Researcher: The surface in question is a largely helical patch on a winged helix-turn-helix transcriptional regulator from Gammaproteobacteria, and a nanobody covers it. Numbering runs sequentially along each chain, without an antibody scheme.

Target: MSESSSTPAACPLARTLELVGDRWSLVILREIIKGKHRYGDFSHCAERIPTNILASRLRRLAEHGIIVRVPSRAGSKRHEYHLTPRGAALLPAMQALARWGGAQLAECDAPPAHFLALTAEELPTRDPG

Starting nanobody: QVQLQESGGGLVQAGGSLRLSCAASGTIIRKNVMGWYRQAPGKEREFVAVISSKGNTFYADSVKGRFTISRDNAKNTVYLQMNSLKPEDTAVYYCAVTPGVYSDEYYWGQGTQVTVSS

Predicted structure:
């Protein structure tokens, strides 16, 4: 029994990669899961995301409803970035990639057990505005 | 900030059982990860088991099938049931609690000694 293949535009993996398939988007989401919410937090993570790329990726993630950008407090010029429910729903995929990387790639740490124990339901989220 | 009080350690013969408890108090976010690590003399602290606020568990390979982690969210208490103990399980056991849903760092207890004799 054979099935017809879907077009590339309908493939859920291809469509997902259009949103988070670059080098940096999932790293940013990892930092938010760790409780980091400010631009400076992301720019100082171990991967050292270049500043122009960081700004562009935060904007794109927010435009697609994966994160939300909010003022740190009313009237503040500083902003924070938080997961939306859509963004939190990526956690199982991130855990699967981390398991694969830890098992298959040389010089790659195993993902921490407490990261693997989380569910998307446990992640704090905010609705997009 | 957070205080962790461990109990239940002691001396037990190989093949025996112990149950460790750790109550967390102070300023704590209820949706956290709780767990147990252990440190034998001359070795680095090693992972034993963790449990999320929803009850998802993860174990070190060396303890799977013998140890069971559980938690009581109403009491902010984590437990480790240790069965079929071996001399290799001899260590100081540390309670570990994340400050929130996730963190690279834990709050740590003072530890409780478990000694397994042959």
């Amino acid at each position: 029994m054979s099935e017809s293949s879907s077009t590339p535009a309908a493939c859920p993996l291809a469509r997902t990669l259009e949103l988070v398939g670059d080098r940096w988007s999932l790293v940013i989401l990892r930092e938010i899961i760790k409780g980091k919410h400010r631009y400076g937090d992301f720019s100082h993570c171990a991967e050292r995301i270049p500043t122009n790329i960081l700004a562009s990726r935060l904007r794109r993630l927010a435009e697609h409803g994966i994160i939300v950008r909010v003022p740190s407090r009313a009237g503040s010029k500083r902003h924070e970035y938080h997961l939306t429910p859509r963004g939190a729903a990526l956690l199982p995929a991130m855990q699967a990639l981390a398991r694969w990387g830890g098992a298959q790639l040389a010089e790659c740490d195993a993902p921490p057990a407490h990261f693997l124990a989380l569910t998307a339901e446990e992640l704090p989220t905010r609705d997009p505005g | 900030q957070v205080q962790l009080q461990e109990s239940g350690g002691g001396l037990v013969q190989a093949g025996g059982s112990l149950r460790l408890s750790c109550a967390a108090s102070g300023t704590i976010i209820r949706k956290n990860v709780m767990g147990w690590y252990r440190q034998a003399p001359g070795k680095e602290r090693e992972f034993v088991a963790v449990i999320s606020s929803k009850g998802n568990t993860f174990y070190a390979d060396s303890v799977k099938g013998r140890f069971t982690i559980s938690r009581d969210n109403a009491k902010n208490t984590v437990y480790l049931q240790m069965n079929s103990l071996k001399p290799e399980d001899t260590a100081v056991y540390y309670c570990a609690v994340t400050p929130g849903v996730y963190s690279d760092e834990y709050y740590w207890g003072q530890g409780t000694q478990v000694t397994v004799s042959s």

Modeller: Every structure and binding outcome here is computed, not measured. The nanobody's CDR2 loop lies along target A113, L116, A117 and E122, while its CDR3 reaches target I33, K34, H114 and the stretch around L123.

Researcher: In CDR2, S52 rests on target A117 and hydrogen-bonds to target E122, while N56 bonds to that alanine's backbone. Does S52M/N56D impair binding?

Modeller: Yes, predicted binding is severely impaired, and no reliable pose emerges. Methionine cannot replace serine's hydrogen bond, and aspartate may repel target E122, but either could be responsible.

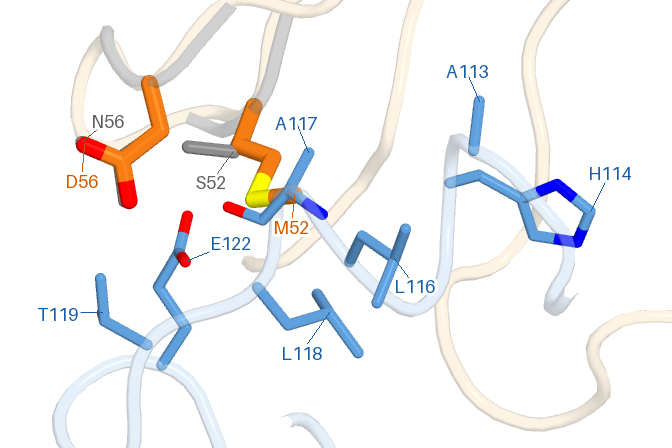
S52M/N56D overlaid on the earlier pose, with old side chains gray, new ones orange and target residues, including A117 and E122, blue. Throughout, dashed lines are the polar contacts of just the one model drawn; a bond that most other predictions lack is treated as absent in the text.

Researcher: In CDR3, V101 contacts target E122, L123 and P124, and D104 forms a salt bridge with target K34. Is binding preserved in V101K/D104T?

Modeller: No, it's predicted to fall sharply, leaving the placement uncertain. Putting charge at a hydrophobic contact and removing a salt bridge could both contribute.

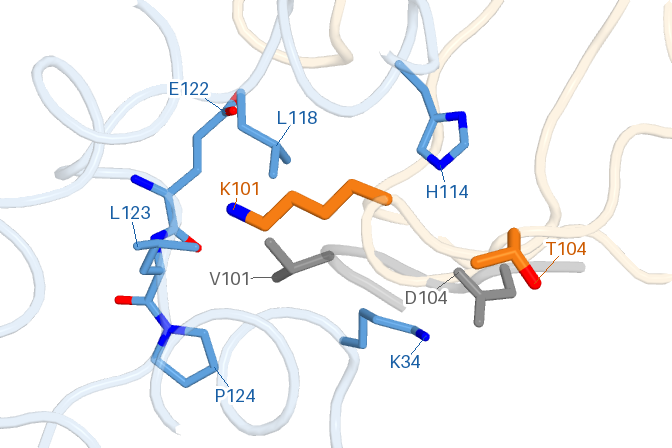
V101K/D104T with target K34, E122, L123 and P124.

Researcher: Binder N56 bonds to the target backbone, and Y102 in CDR3 spreads across target I33, K34, H114, F115 and L118. What's the verdict on N56K/Y102H?

Modeller: Unfavourable, with weaker predicted binding. Without a dependable structure, I can't separate lysine's added length and charge from histidine's smaller, more polar ring.

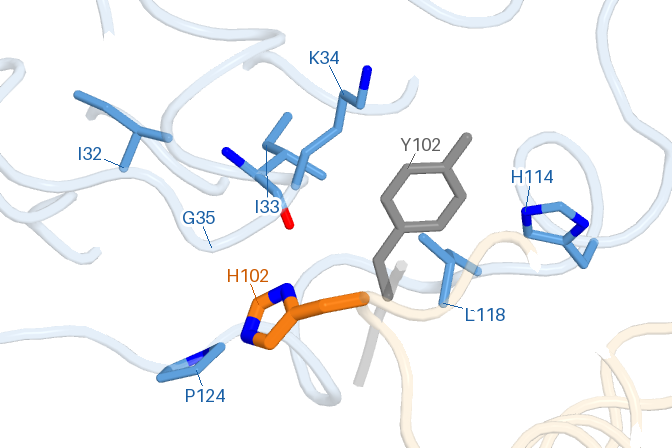
Y102H with target I33, K34, H114 and L118.

Researcher: V33L/Y102P replaces that tyrosine along with a CDR1 valine touching target H114. How does it affect recognition?

Modeller: Modelled recognition suffers badly, with no convincing arrangement. Proline might distort CDR3, or leucine might crowd the target histidine.

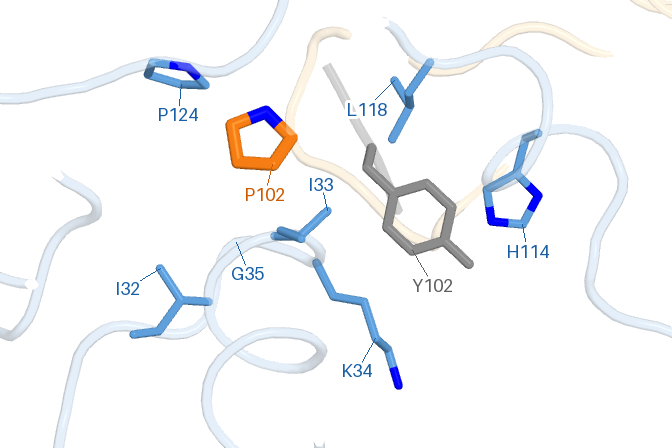
Y102P near target I33, K34 and H114.

Researcher: The backbone of S103, in CDR3, hydrogen-bonds to target H114. Does S103A impair binding?

Modeller: No, predicted binding is left intact, though the starting design remains our baseline. Alanine keeps the bond, which presumably has no need of serine's hydroxyl.

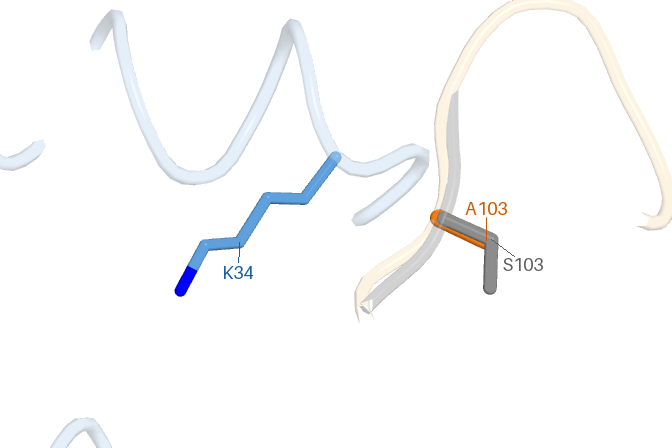
S103A with target K34.

Researcher: S52E changes only the binder serine that meets target A117 and E122. Is binding preserved?

Modeller: No, computed binding is greatly reduced, and the pose is unresolved. A small hydrogen-bond donor becomes a longer acid, probably a poor neighbour for the target's glutamate.

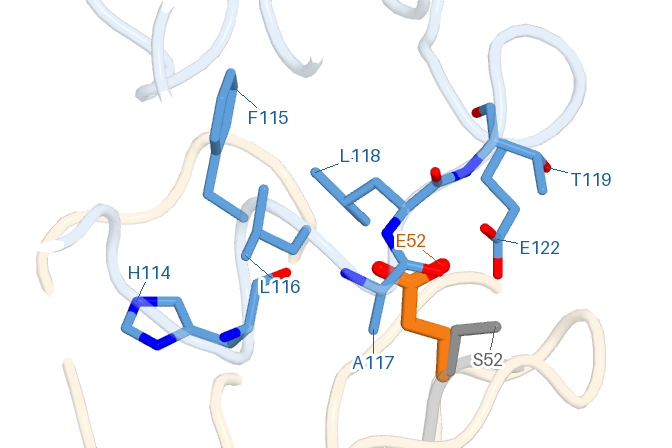
S52E overlaid on the earlier pose, beside target A117 and E122.

Researcher: What's the verdict on V101S, at the valine lying against target E122, L123 and P124?

Modeller: Strongly unfavourable, with much weaker predicted binding and no trustworthy pose. As a lone mutation, it suggests that valine's nonpolar bulk matters here and that small, polar serine cannot stand in.

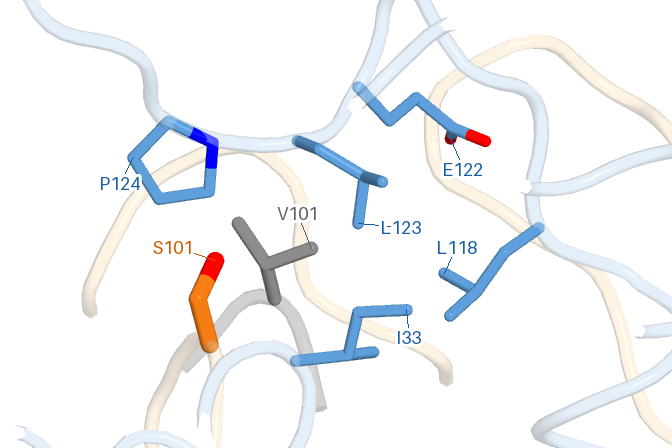
V101S overlaid on the earlier pose, near target E122, L123 and P124.

Researcher: V50T/V101P alters that same valine and another, in CDR2, that touches target A113. What happens to recognition?

Modeller: It suffers heavily in the prediction, and the contacts can't be trusted. Threonine adds polarity at a nonpolar contact, while proline restricts the backbone; either might be costly.

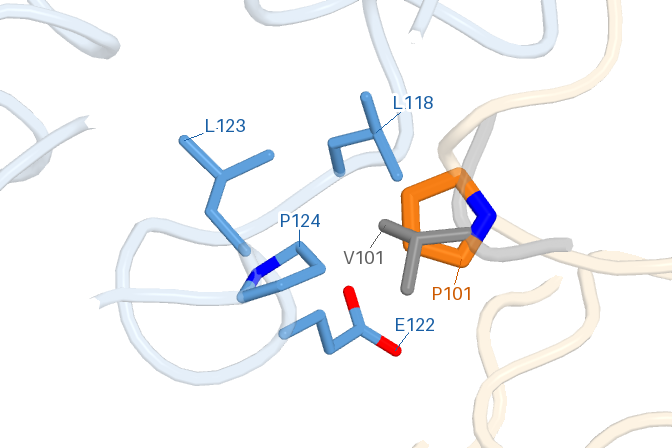
V101P with target L118, E122, L123 and P124.

Researcher: Does S52K, replacing the serine bonded to target E122, impair binding?

Modeller: Yes, expected binding drops steeply, with no settled placement. Even a charge complementary to the glutamate fares poorly, so size and hydrogen-bond geometry probably matter more than charge.

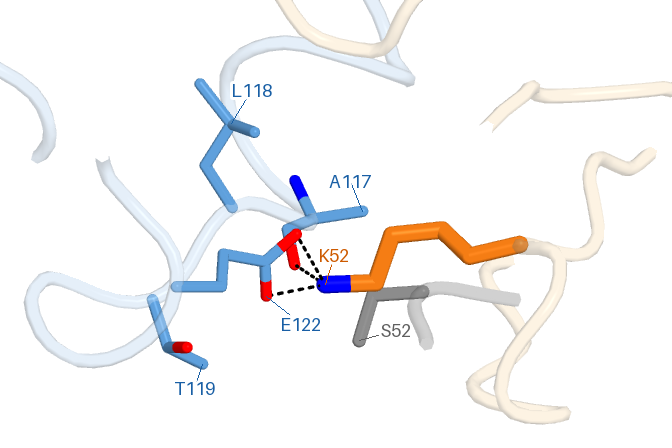
S52K beside target A117 and E122.

Researcher: K54 in CDR2 leans on target E122 and bonds to it through the backbone, while binder Y102 spans the patch around target I33 and H114. Is binding preserved in K54L/Y102G?

Modeller: Preserved and improved, by prediction, so this becomes the baseline. Binder L54 keeps the backbone bond and contacts both target E121 and E122, while the glycine only grazes target I33, K34 and L118. Leucine may pack better, or glycine may let CDR3 relax. Either way, the tyrosine's broad contact appears dispensable in this pairing.

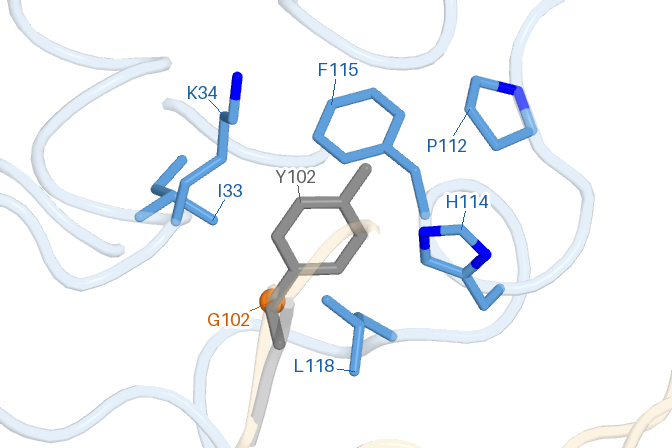
Y102G with target I33, K34, H114 and L118.

Researcher: Binder S52 and the new L54 both engage target E122. What's the verdict on S52K/L54Q?

Modeller: Unfavourable: predicted binding is far below the baseline, without a credible pose. S52K was damaging alone and could explain this, so glutamine's effect is unknown.

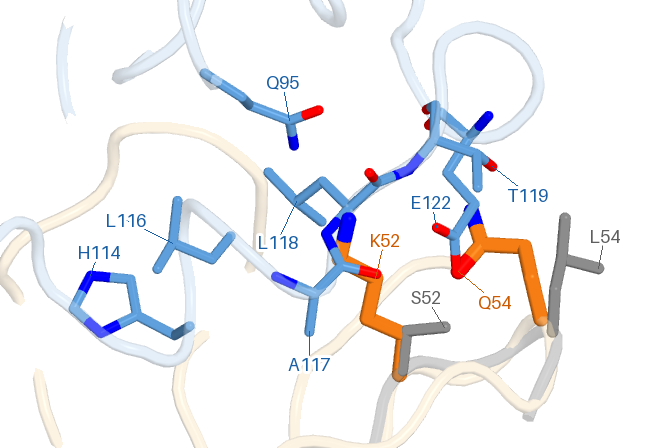
S52K/L54Q overlaid on the earlier pose, near target A117 and E122.

Researcher: Y106 in CDR3 sits against target H114 and hydrogen-bonds to it. Could you explain the effect of Y106F on recognition?

Modeller: Modelled recognition improves, and Y106F joins the baseline. The ring still meets target H114, although the hydrogen bond goes and binder T98 loses its packing against that histidine. Perhaps the hydroxyl cost more to strip of water than its bond repaid; the contacts alone don't explain the gain.

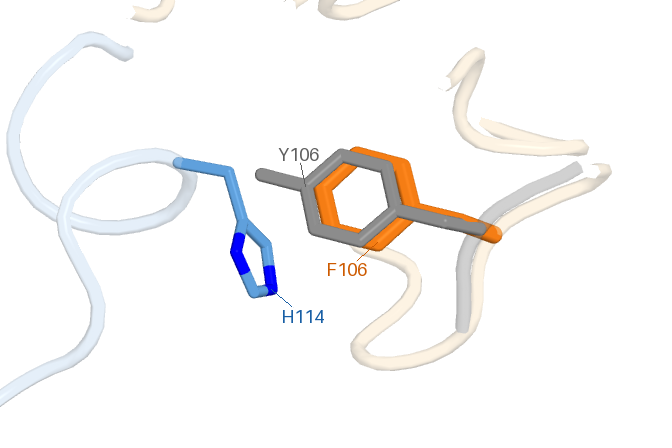
Y106F beside target H114.

Researcher: Binder V33 now touches target H114 and L118, and binder N56 both contacts and bonds to target A117. Does V33H/N56V impair binding?

Modeller: Yes, a large loss is predicted, with no clear binding geometry. Histidine may be too bulky or polar for its site, and valine cannot make asparagine's side-chain bond, but their effects aren't separable.

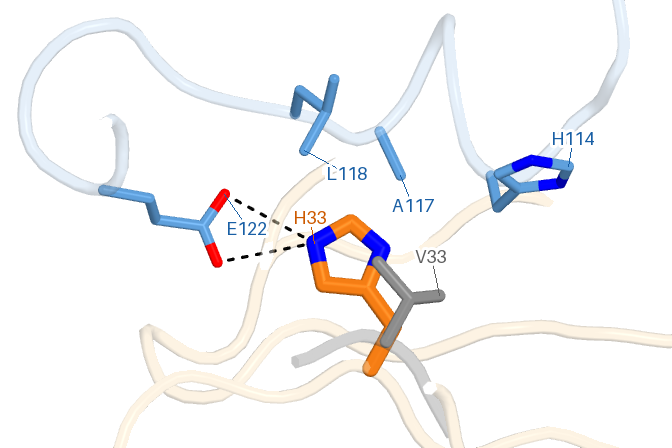
V33H with target H114 and L118.

Researcher: V33P/F58L changes that valine again, plus a CDR2 phenylalanine covering target R99, A113, L116 and A117. Is binding preserved?

Modeller: Yes, essentially preserved in the prediction, and the baseline stays. Proline retains the contacts with target H114 and L118, and leucine keeps all of phenylalanine's except target R99. Other contacts come and go nearby. Compact nonpolar replacements seem acceptable here, at least together.

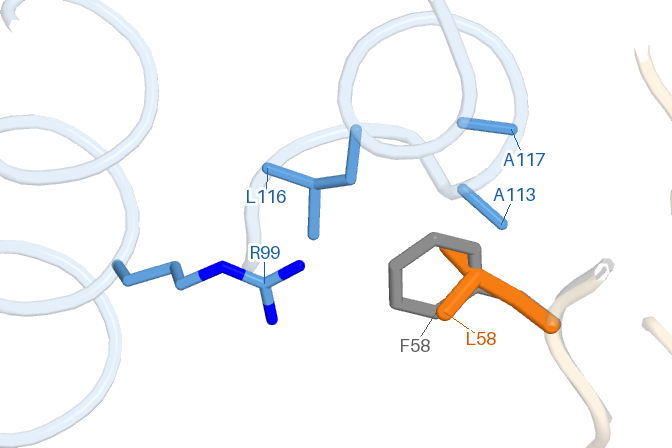
F58L with target R99, A113, L116 and A117.

Researcher: What's the verdict on V33H/S52R, replacing the valine against target H114 and L118 and the serine bonded to target E122?

Modeller: Very unfavourable, with far weaker computed binding and an undetermined pose. Arginine fits the pattern of longer residues faring poorly at binder position 52, though histidine may contribute too.

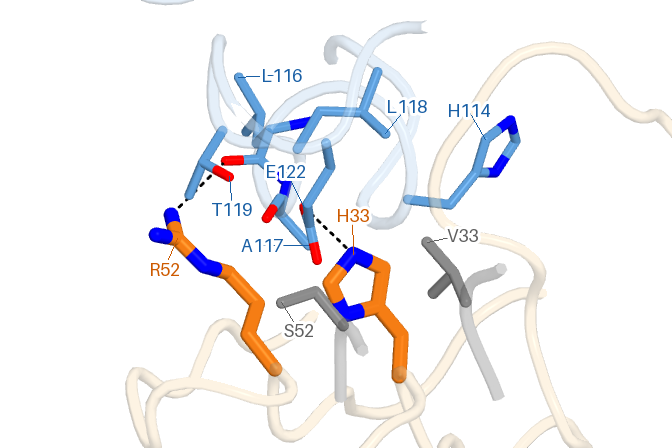
V33H/S52R near target H114, A117, L118 and E122.

Researcher: Binder N56 bonds to the backbone of target A117, and binder F58 covers target R99, A113, L116 and A117. How does N56T/F58V affect recognition?

Modeller: Predicted recognition improves, and both mutations enter the baseline. Threonine touches target A117 without the hydrogen bond, and valine keeps target A113, L116 and A117. Short, branched side chains may sit more comfortably against this helix, but no added contact explains the gain, and neither mutation can be credited alone.

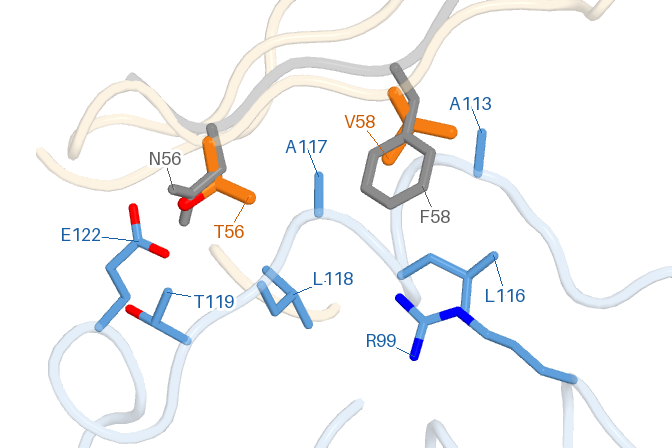
N56T/F58V with target R99, A113, L116 and A117.

Researcher: Binder V50 rests on target A113. Does V50T alone impair binding?

Modeller: Yes, modelled binding is much weaker. Threonine still touches target A113, and binder S53 even gains a hydrogen bond to target E122, so the contacts don't account for it. Since valine and threonine have similar shapes, burying a hydroxyl against alanine's methyl group is a plausible cost.

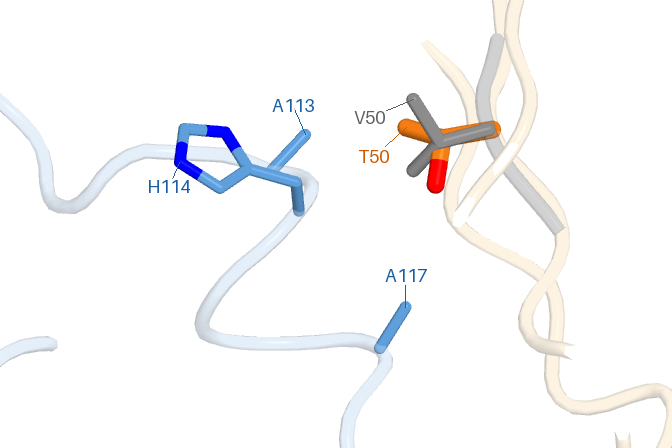
V50T beside target A113, H114 and A117.

Researcher: In CDR3, T98 only brushes target H114, while S103 bonds to it through the backbone. Is binding preserved in T98I/S103F?

Modeller: No, it's predicted to be greatly reduced. Isoleucine packs against target H114 and phenylalanine reaches target G35, but the backbone bond disappears, as does binder D104's packing against target K34. The added bulk may displace CDR3.

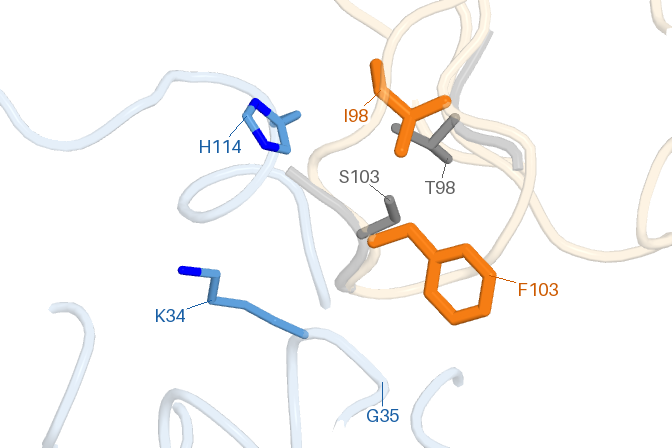
T98I/S103F with target K34, G35 and H114.

Researcher: Which design comes out best overall?

Modeller: The one carrying K54L/N56T/F58V/Y102G/Y106F. Its predicted binding is far better than the starting design's, with moderate confidence in the modelled interface.

Its sequence: QVQLQESGGGLVQAGGSLRLSCAASGTIIRKNVMGWYRQAPGKEREFVAVISSLGTTVYADSVKGRFTISRDNAKNTVYLQMNSLKPEDTAVYYCAVTPGVGSDEFYWGQGTQVTVSS

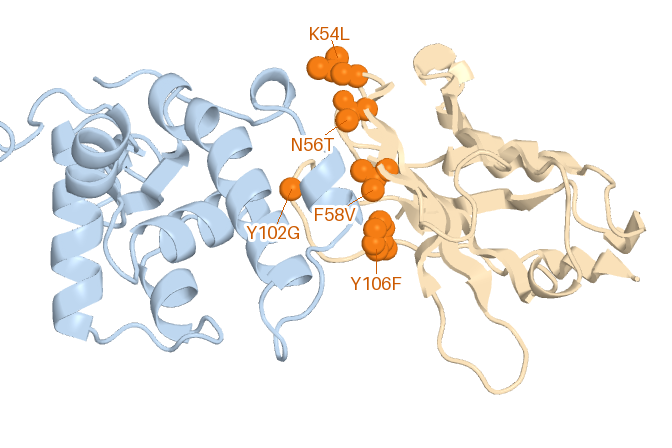
The final complex, with the target pale blue, the binder pale orange and side chains that differ from the start as orange spheres.

Researcher: So what does this target want from a binder?

Modeller: The predictions favour nonpolar packing around a few polar anchors. Binder F47 and V50 cover target A113, binder V33 and F106 meet target H114, and binder V101 lies against target E122 and L123. Target E122 takes hydrogen bonds from the binder's small S52 and its backbone at 53 and 54. The binder backbone at 103, with serine or alanine, bonds to target H114, and binder D104 pairs with target K34, though that salt bridge is never tested alone.

Elsewhere on the binder, they favour leucine at 54 paired with glycine at 102, and threonine at 56 paired with valine at 58. They argue against long or charged residues at 52, polar replacements at 50 or 101, and extra bulk at 98 and 103 together.